# A Helical Minibinder Against a Chloroflexota Response Regulator

A proline ring sits in a loop at one side of the binding site on this target, a DNA-binding response regulator from Chloroflexota. Nearby runs a helix that is acidic at one end, hydrophobic along its middle, and carries an arginine and a methionine at the other end.

Target sequence: MAMKILVIEDDPDILEVISLSVRMGLPQAEIVSASLGRRGIEMLRELVPDIALLDLLLPDINGFEVLSEIRSFSNVPVIIITVKGDEMDRVRGLELGADDYIVKPFSHMELVARLRTVLRRAKAAETMLPATLERGGLWINFRSQEVKVHGREVNLTPTQYKLLCELATNSGRTLSQKALVERVWGEEFLNDANVVKVHMHRLRRKIGDNPKNPHTIITVPGKGYKFRAPE

Starting sequence of the 76-residue binder: MSDEEIERLEQAFGDMLEGVHELLMIVLEALEEAERRGDRGARELRRIIRVLRRFEIAILRILVRLQEEEERRERR

In silico complex, binder last:
């Protein structure tokens, strides 16, 4: 089965640039597209693509609403497309569960590089750890990427999953923000001050860990984050 | 067409594409300013962006064809 990329974009010229860029850099990939946000949600549910590109500026509904709805049922990797100078939209998108962002205008090389990075992270999360790990109420199956908290399945995005895995496999040790950025996103994101904080907040909520009084993932002031060892 | 000619064309069209992308950045910044002011010039800037994006698409199509030709020759 060819890799499937869903593009939710209403501008046909931008869609054509994306299609040509993918053909150059990911020639085995198939693009499927929707020009409306609601249709994009339907297609994502029906086709289960390997990754989605989501333009925040859509004619029918707000792209943030599209992202929120996708995250209510899917952990598919999502890269949002945003405009230059809109730092608040980038932070909001990452907080709502996007795995990365790209700023218009973008080069074909930048688009392909970000697609490859997000796809590589999703695949790598499956292969490097023992088959399962259990800590307190948290259970992780590294082969299936299933996560359960007190027996209840929890749906994490690929980025949230990798962040959890890095912390859980280093239980009891403090990982600096810089180390987490390098391990989860790569060196090119070291200057993005909010990426770990946004994803950590979302992760804590999904595993039932209160960000204001955490019992599982602990912020160590001035040093980083630590996964609490089970009792 | 020779392998050297393909490589030279790829470089030349790649350089053109970088120039088009730089122009798009400049014109998009100008459009943001014109739209903030409600300036009549915003309409013309949008037309220029459309032309530049279509030029970008044309160059990308050429680069895809050159890349596919190069791959075909490597398989022989």

All structures and binding outcomes here were computed, and none was measured. The binder's first helix faced the loop containing target Pro105, while its second lay along the target helix from Asp13 to Met24. Each mutant was made from the running best and compared with it.

## The proline loop and the neighboring helix

The first mutant combined His21Ile and Leu60Thr. Binder His21 had hydrogen-bonded to the backbone of target Pro105 and rested against Pro105 and Phe106, while binder Leu60 had nestled among target Val17, Leu20 and His108. The prediction was a far worse binder, and the pair was discarded. No reliable bound arrangement emerged, so new contacts could not be assigned. A small, polar threonine may have filled the hydrophobic patch poorly, although the isoleucine could also have been responsible.

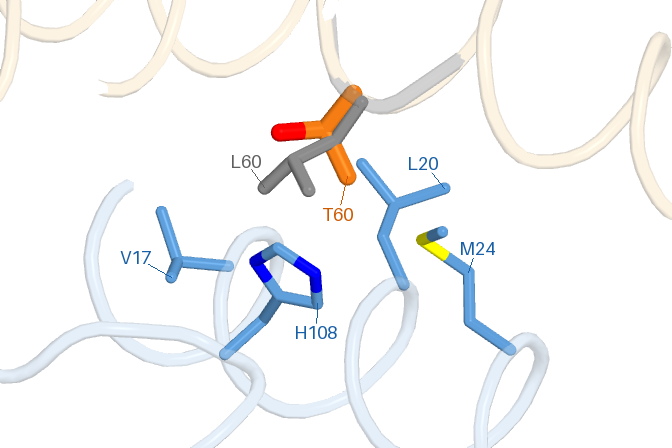
Leu60Thr, overlaid on the earlier design's pose, with the old side chain in gray, the new one in orange, and target Val17, Leu20, Met24 and His108 in blue. In every panel, a dashed line is a polar contact in that particular model; a bond that most other predictions lack is treated as absent in the text.

Met25Val and Glu32Gln both lay in the first helix, where the methionine had touched target Pro105 and the glutamate had only grazed target Lys84. Introduced into the running best, they produced a predicted gain in binding, and both were carried forward. Val25 still met the proline, and Gln32 had no consistent partner. A compact valine may cover the ring with less loss of freedom than a flexible methionine, but the contacts did not explain the gain or show which replacement supplied it.

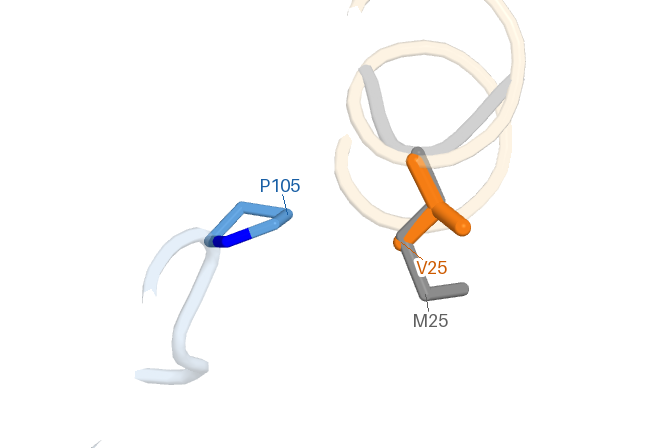
Met25Val beside target Pro105.

Arg61Ser and Gln67Met altered the second helix. Binder Arg61 had formed a salt bridge with target Glu16 and leaned on Leu20, and binder Gln67 had lain against target Met24, hydrogen-bonding to its backbone. With these replacements, the modelled binder held the target more loosely, and neither was kept. Serine scarcely reached Leu20, and methionine retained the contact with Met24 but not the hydrogen bond. Either lost polar interaction could have accounted for the decline.

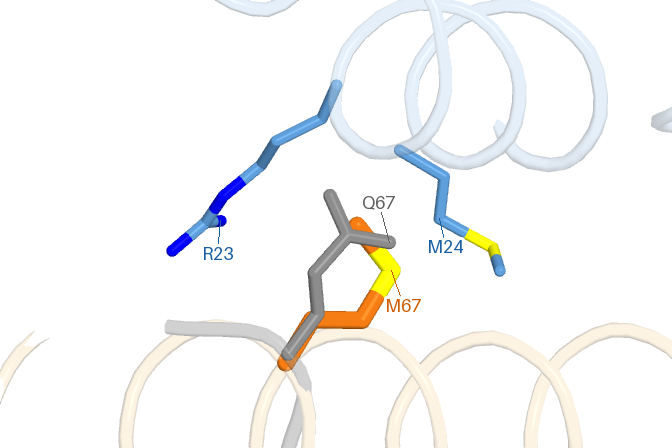
Gln67Met with target Arg23 and Met24.

The next mutant paired Leu24Tyr, at a binder position touching target Pro105, with Arg54Thr, at one salt-bridged to target Asp13. Introducing them lowered predicted binding, so the running best stood. Thr54 made no lasting contact. Tyr24 still touched Pro105, but binder His21 and Val25 both lost their hold on it, including the histidine's hydrogen bond. The bulky ring may have crowded its neighbors off the proline, though the missing salt bridge could have contributed.

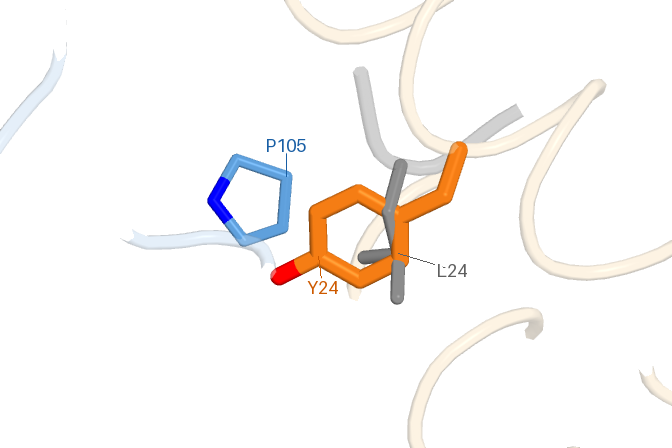
Leu24Tyr next to target Pro105.

## The acidic patch and its surroundings

Val25Leu enlarged a side chain resting on target Pro105, and Arg61Glu reversed the charge of the residue paired with target Glu16. Against the target, this form was predicted to perform worse than the running best, and it was set aside. Leu25 kept the proline contact and Glu61 still lay on target Leu20, but a negative charge now stood close to Glu16. Repulsion was a plausible cause, consistent with the earlier decline when serine occupied position 61, although neither replacement of that arginine was tested alone.

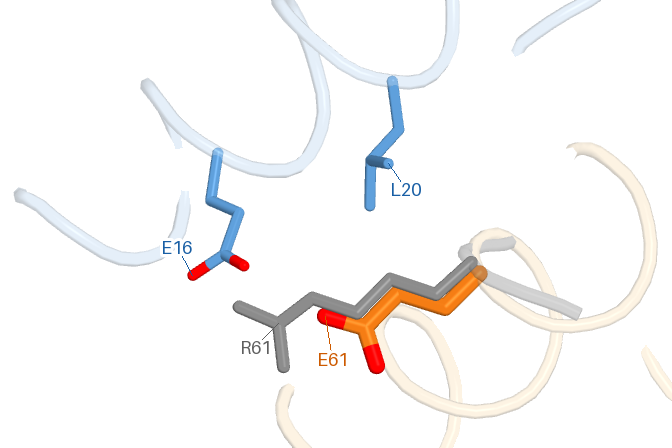
Arg61Glu with target Glu16 and Leu20.

Arg53Glu was made by itself. In the running best, binder Arg53 only brushed target Asp13, Ile14 and Pro105. The computed result was a worse binder, which was not retained. The glutamate sat near target Asp11 and Asp13. Since the arginine had made little direct contact, the loss probably came from bringing another carboxylate into an already acidic region.

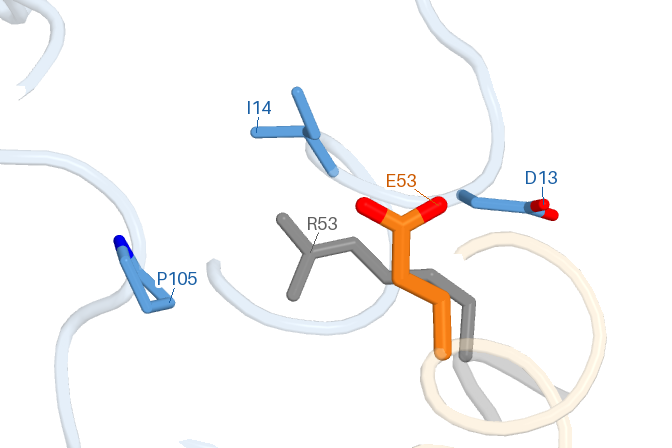
Arg53Glu among target Asp13, Ile14 and Pro105.

His21Leu was then combined with Glu56Asp. Binder His21 had contacted target Pro105, Phe106 and Ser107, with its hydrogen bond to the proline backbone, and binder Glu56 had rested on target Val17. Together the replacements produced no net change in predicted binding and were not adopted. Leu21 touched only Ser107, the shorter Asp56 hardly reached Val17, and binder Leu17 came away from target His108. The histidine's hydrogen bond therefore appeared dispensable, which shifted suspicion for the first mutant toward Leu60Thr without clearing the β-branched isoleucine.

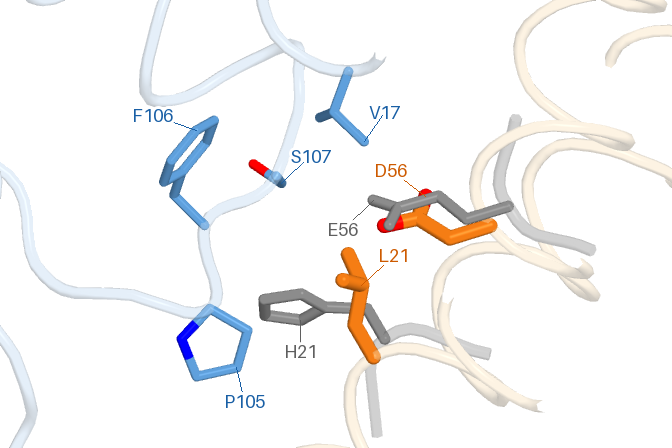
His21Leu and Glu56Asp with target Val17, Pro105, Phe106 and Ser107.

Arg54Lys exchanged one basic side chain for another at the salt bridge to target Asp13. The mutant was expected to bind the target as before, and the running best stayed in place. Lysine preserved the bridge and also lay against the aspartate, suggesting that nothing here required arginine's guanidinium group.

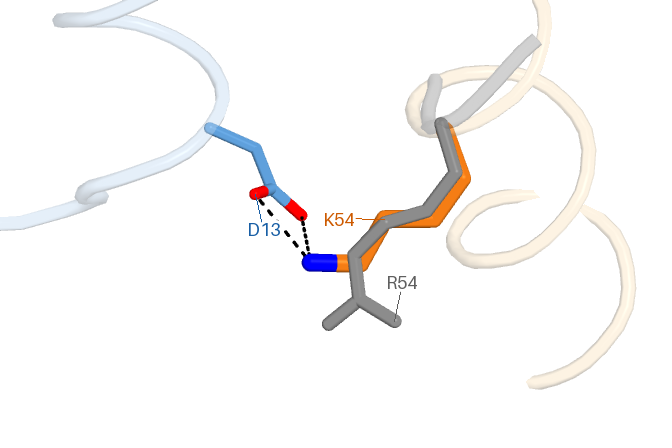
Arg54Lys opposite target Asp13.

Arg53Tyr returned to the binder arginine that skimmed target Asp13, Ile14 and Pro105. Introducing it raised predicted binding, and this mutant became the running best. The tyrosine settled against Ile14, and binder Arg50 gained a salt bridge with target Asp11. An uncharged ring probably suited this spot because it could cover the isoleucine without repelling the nearby aspartates, as glutamate presumably had.

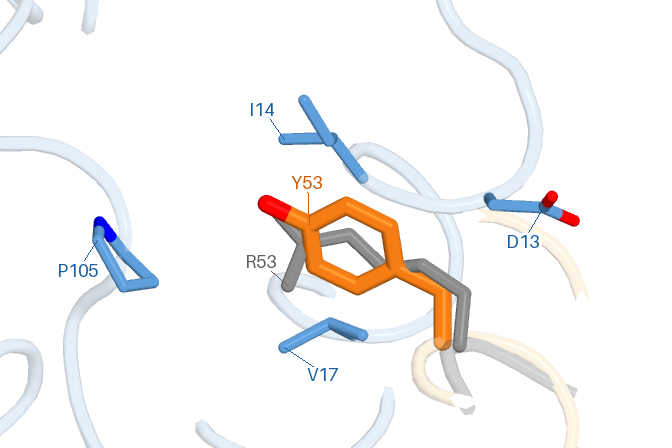
Arg53Tyr with target Asp13, Ile14, Val17 and Pro105.

Leu17His changed a binder residue in faint contact with target His108, while Arg50Asn changed one that now bridged target Asp11 and Asp13. This form performed far worse than the running best in the prediction and was dropped. His17 touched His108 and hydrogen-bonded to it, but Asn50 lost the salt bridges and only just reached Asp13. Removing positive charge from the acidic patch was a likely cause, though the histidine may have carried a cost of its own. A new hydrogen bond did not guarantee a better design.

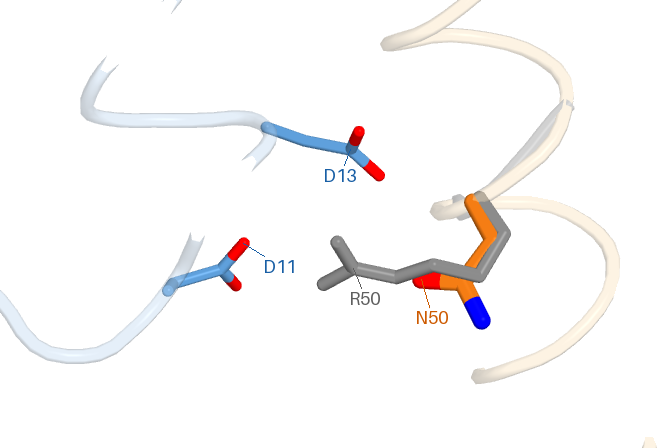
Arg50Asn near target Asp11 and Asp13.

## The methionine end and the flanks of the site

Val64Asp and Gln67Phe lay a helical turn apart. Binder Val64 had pressed against target Arg23 and Met24, and Gln67 had supplied the hydrogen bond to the Met24 backbone. The prediction was a far worse binder, and both replacements were rejected. Asp64 kept its neighbors and added a salt bridge to Arg23, but Phe67 touched Met24 without the hydrogen bond, and binder Leu63 lost contact with that methionine. The new ion pair may not have repaid the cost of placing a charge against a hydrophobic side chain. As with Gln67Met, the missing hydrogen bond may also have mattered.

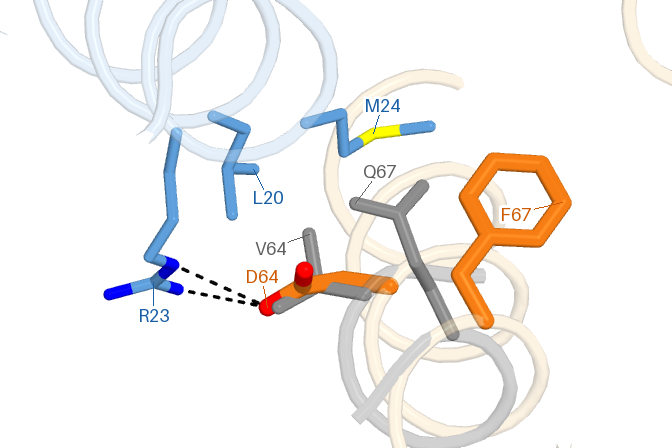
Val64Asp and Gln67Phe with target Leu20, Arg23 and Met24.

Arg54Asn and Leu63Gln put amides in place of the partner of target Asp13 and a leucine touching target Met24. They produced no net change in computed binding and were not carried forward. Gln63 still lay on the methionine, whereas Asn54 made only marginal contact with Asp13. The salt bridge from position 54 thus seemed expendable in this background, perhaps because binder Arg50 also served that aspartate.

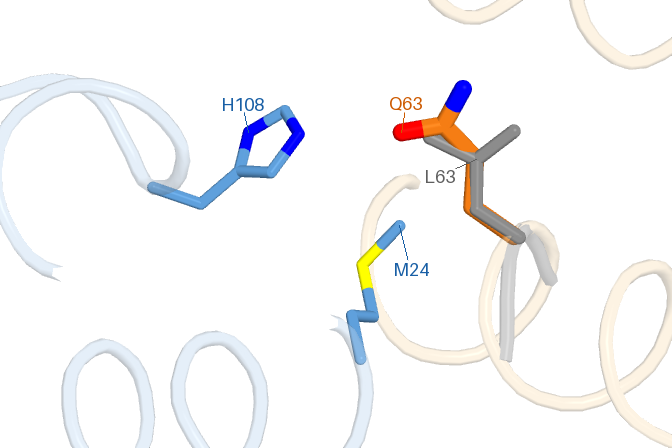
Leu63Gln with target Met24 and His108.

Leu28Ala and Tyr53His reduced the size of binder side chains touching target Pro105 and Ile14, respectively. The modelled mutant bound as before, leaving the running best unchanged. Both contacts survived, although binder Arg50 lost its bridge to target Asp11. A smaller ring apparently sufficed over Ile14, and the Asp11 bridge did not seem essential by itself.

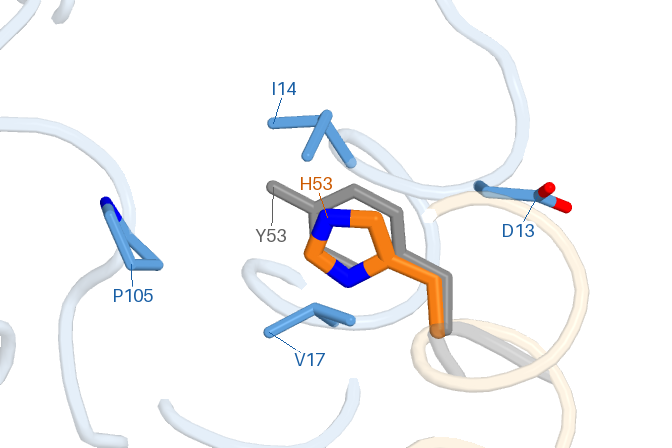
Tyr53His with target Asp13, Ile14, Val17 and Pro105.

Arg54Lys was next tried with Glu68Arg. The original binder residues had formed salt bridges with target Asp13 and Arg23, respectively. Introducing the pair raised predicted binding, and both entered the running best. Lys54 again lay against Asp13 and kept the bridge, while Arg68 placed a positive charge near Arg23. These contacts did not explain the gain. Lysine alone had been neutral in an earlier background, which hinted at a role for Arg68 or the combination, but Glu68Arg was never isolated.

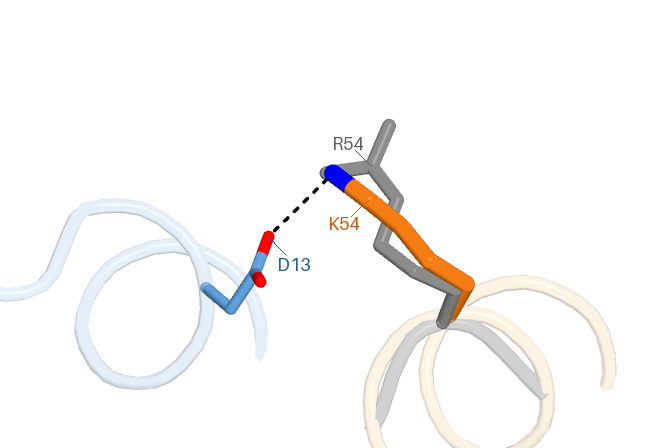
Arg54Lys beside target Asp13.

## The first helix and the periphery

His21Phe replaced a binder histidine that by this stage touched only target Ser107. The mutant was predicted to perform on a par with the running best and was not taken up. Phenylalanine reached target Pro105 and Phe106 as well as Ser107. As with leucine, the amount of contact at this position seemed to matter little.

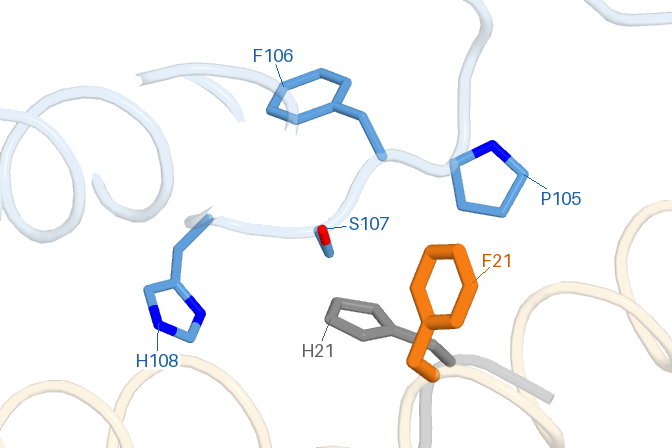
His21Phe with target Pro105, Phe106, Ser107 and His108.

Glu18Ala and Val51Ala shortened one side chain in each binder helix, neither in regular contact with the target. The calculation gave no change in binding, and the running best was retained. The alanines made no persistent contact either, as would be expected for positions outside the interface.

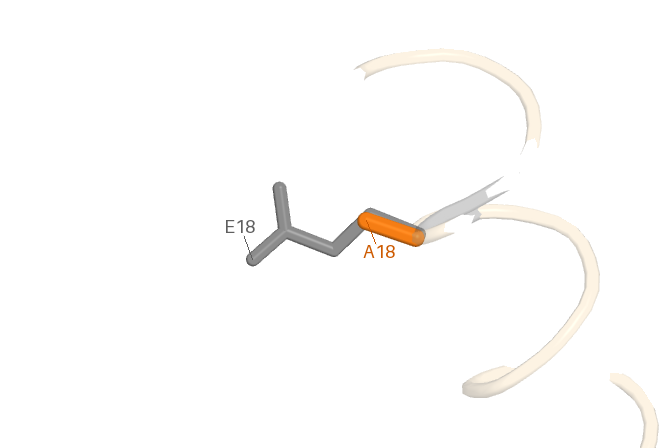
Glu18Ala, with no target residue close enough to be drawn.

## What the target asks of a binder

The best design overall carried Met25Val, Glu32Gln, Arg53Tyr, Arg54Lys and Glu68Arg. It was predicted to bind far better than the starting design, with a confidently modelled interface.

Final sequence: MSDEEIERLEQAFGDMLEGVHELLVIVLEALQEAERRGDRGARELRRIIRVLYKFEIAILRILVRLQREEERRERR

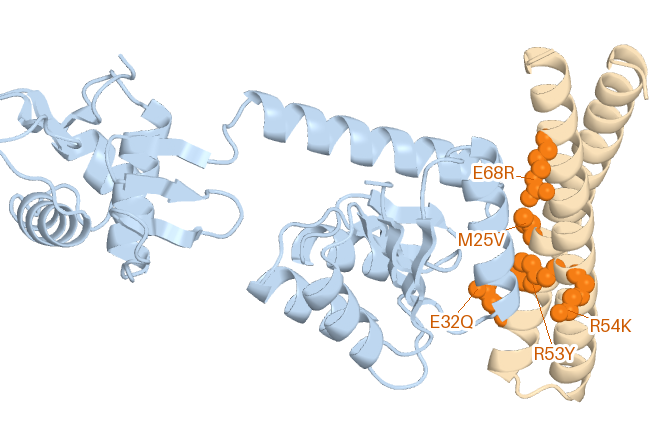
The final complex, with the target in pale blue, the binder in pale orange, and the side chains that differ from the start as orange spheres.

The predictions favored a hydrophobic stripe along the binder's second helix, with Ile57, Leu60 and Val64 covering target Val17, Leu20 and Met24, and an uncharged ring at binder position 53 over target Ile14. Basic side chains bordered it, with binder Arg50 facing target Asp11 and Asp13 and binder Arg61 facing target Glu16. Binder Gln67 added a hydrogen bond to the backbone of target Met24. In the first helix, modest aliphatic side chains at 24, 25 and 28 enclosed target Pro105, while Glu29 and Gln32 engaged the side chain and backbone of target Lys84 in the final model.

Binder positions 21, 28, 54, 56 and 63 tolerated some variation, as did the noncontacting positions 18 and 51. The predictions argued most directly against an acidic residue at 53. On the weaker evidence of paired replacements, they also disfavored removing the arginines at 50 and 61 or the glutamine at 67, placing a bulky ring at 24, and putting small polar or charged side chains at 60 and 64.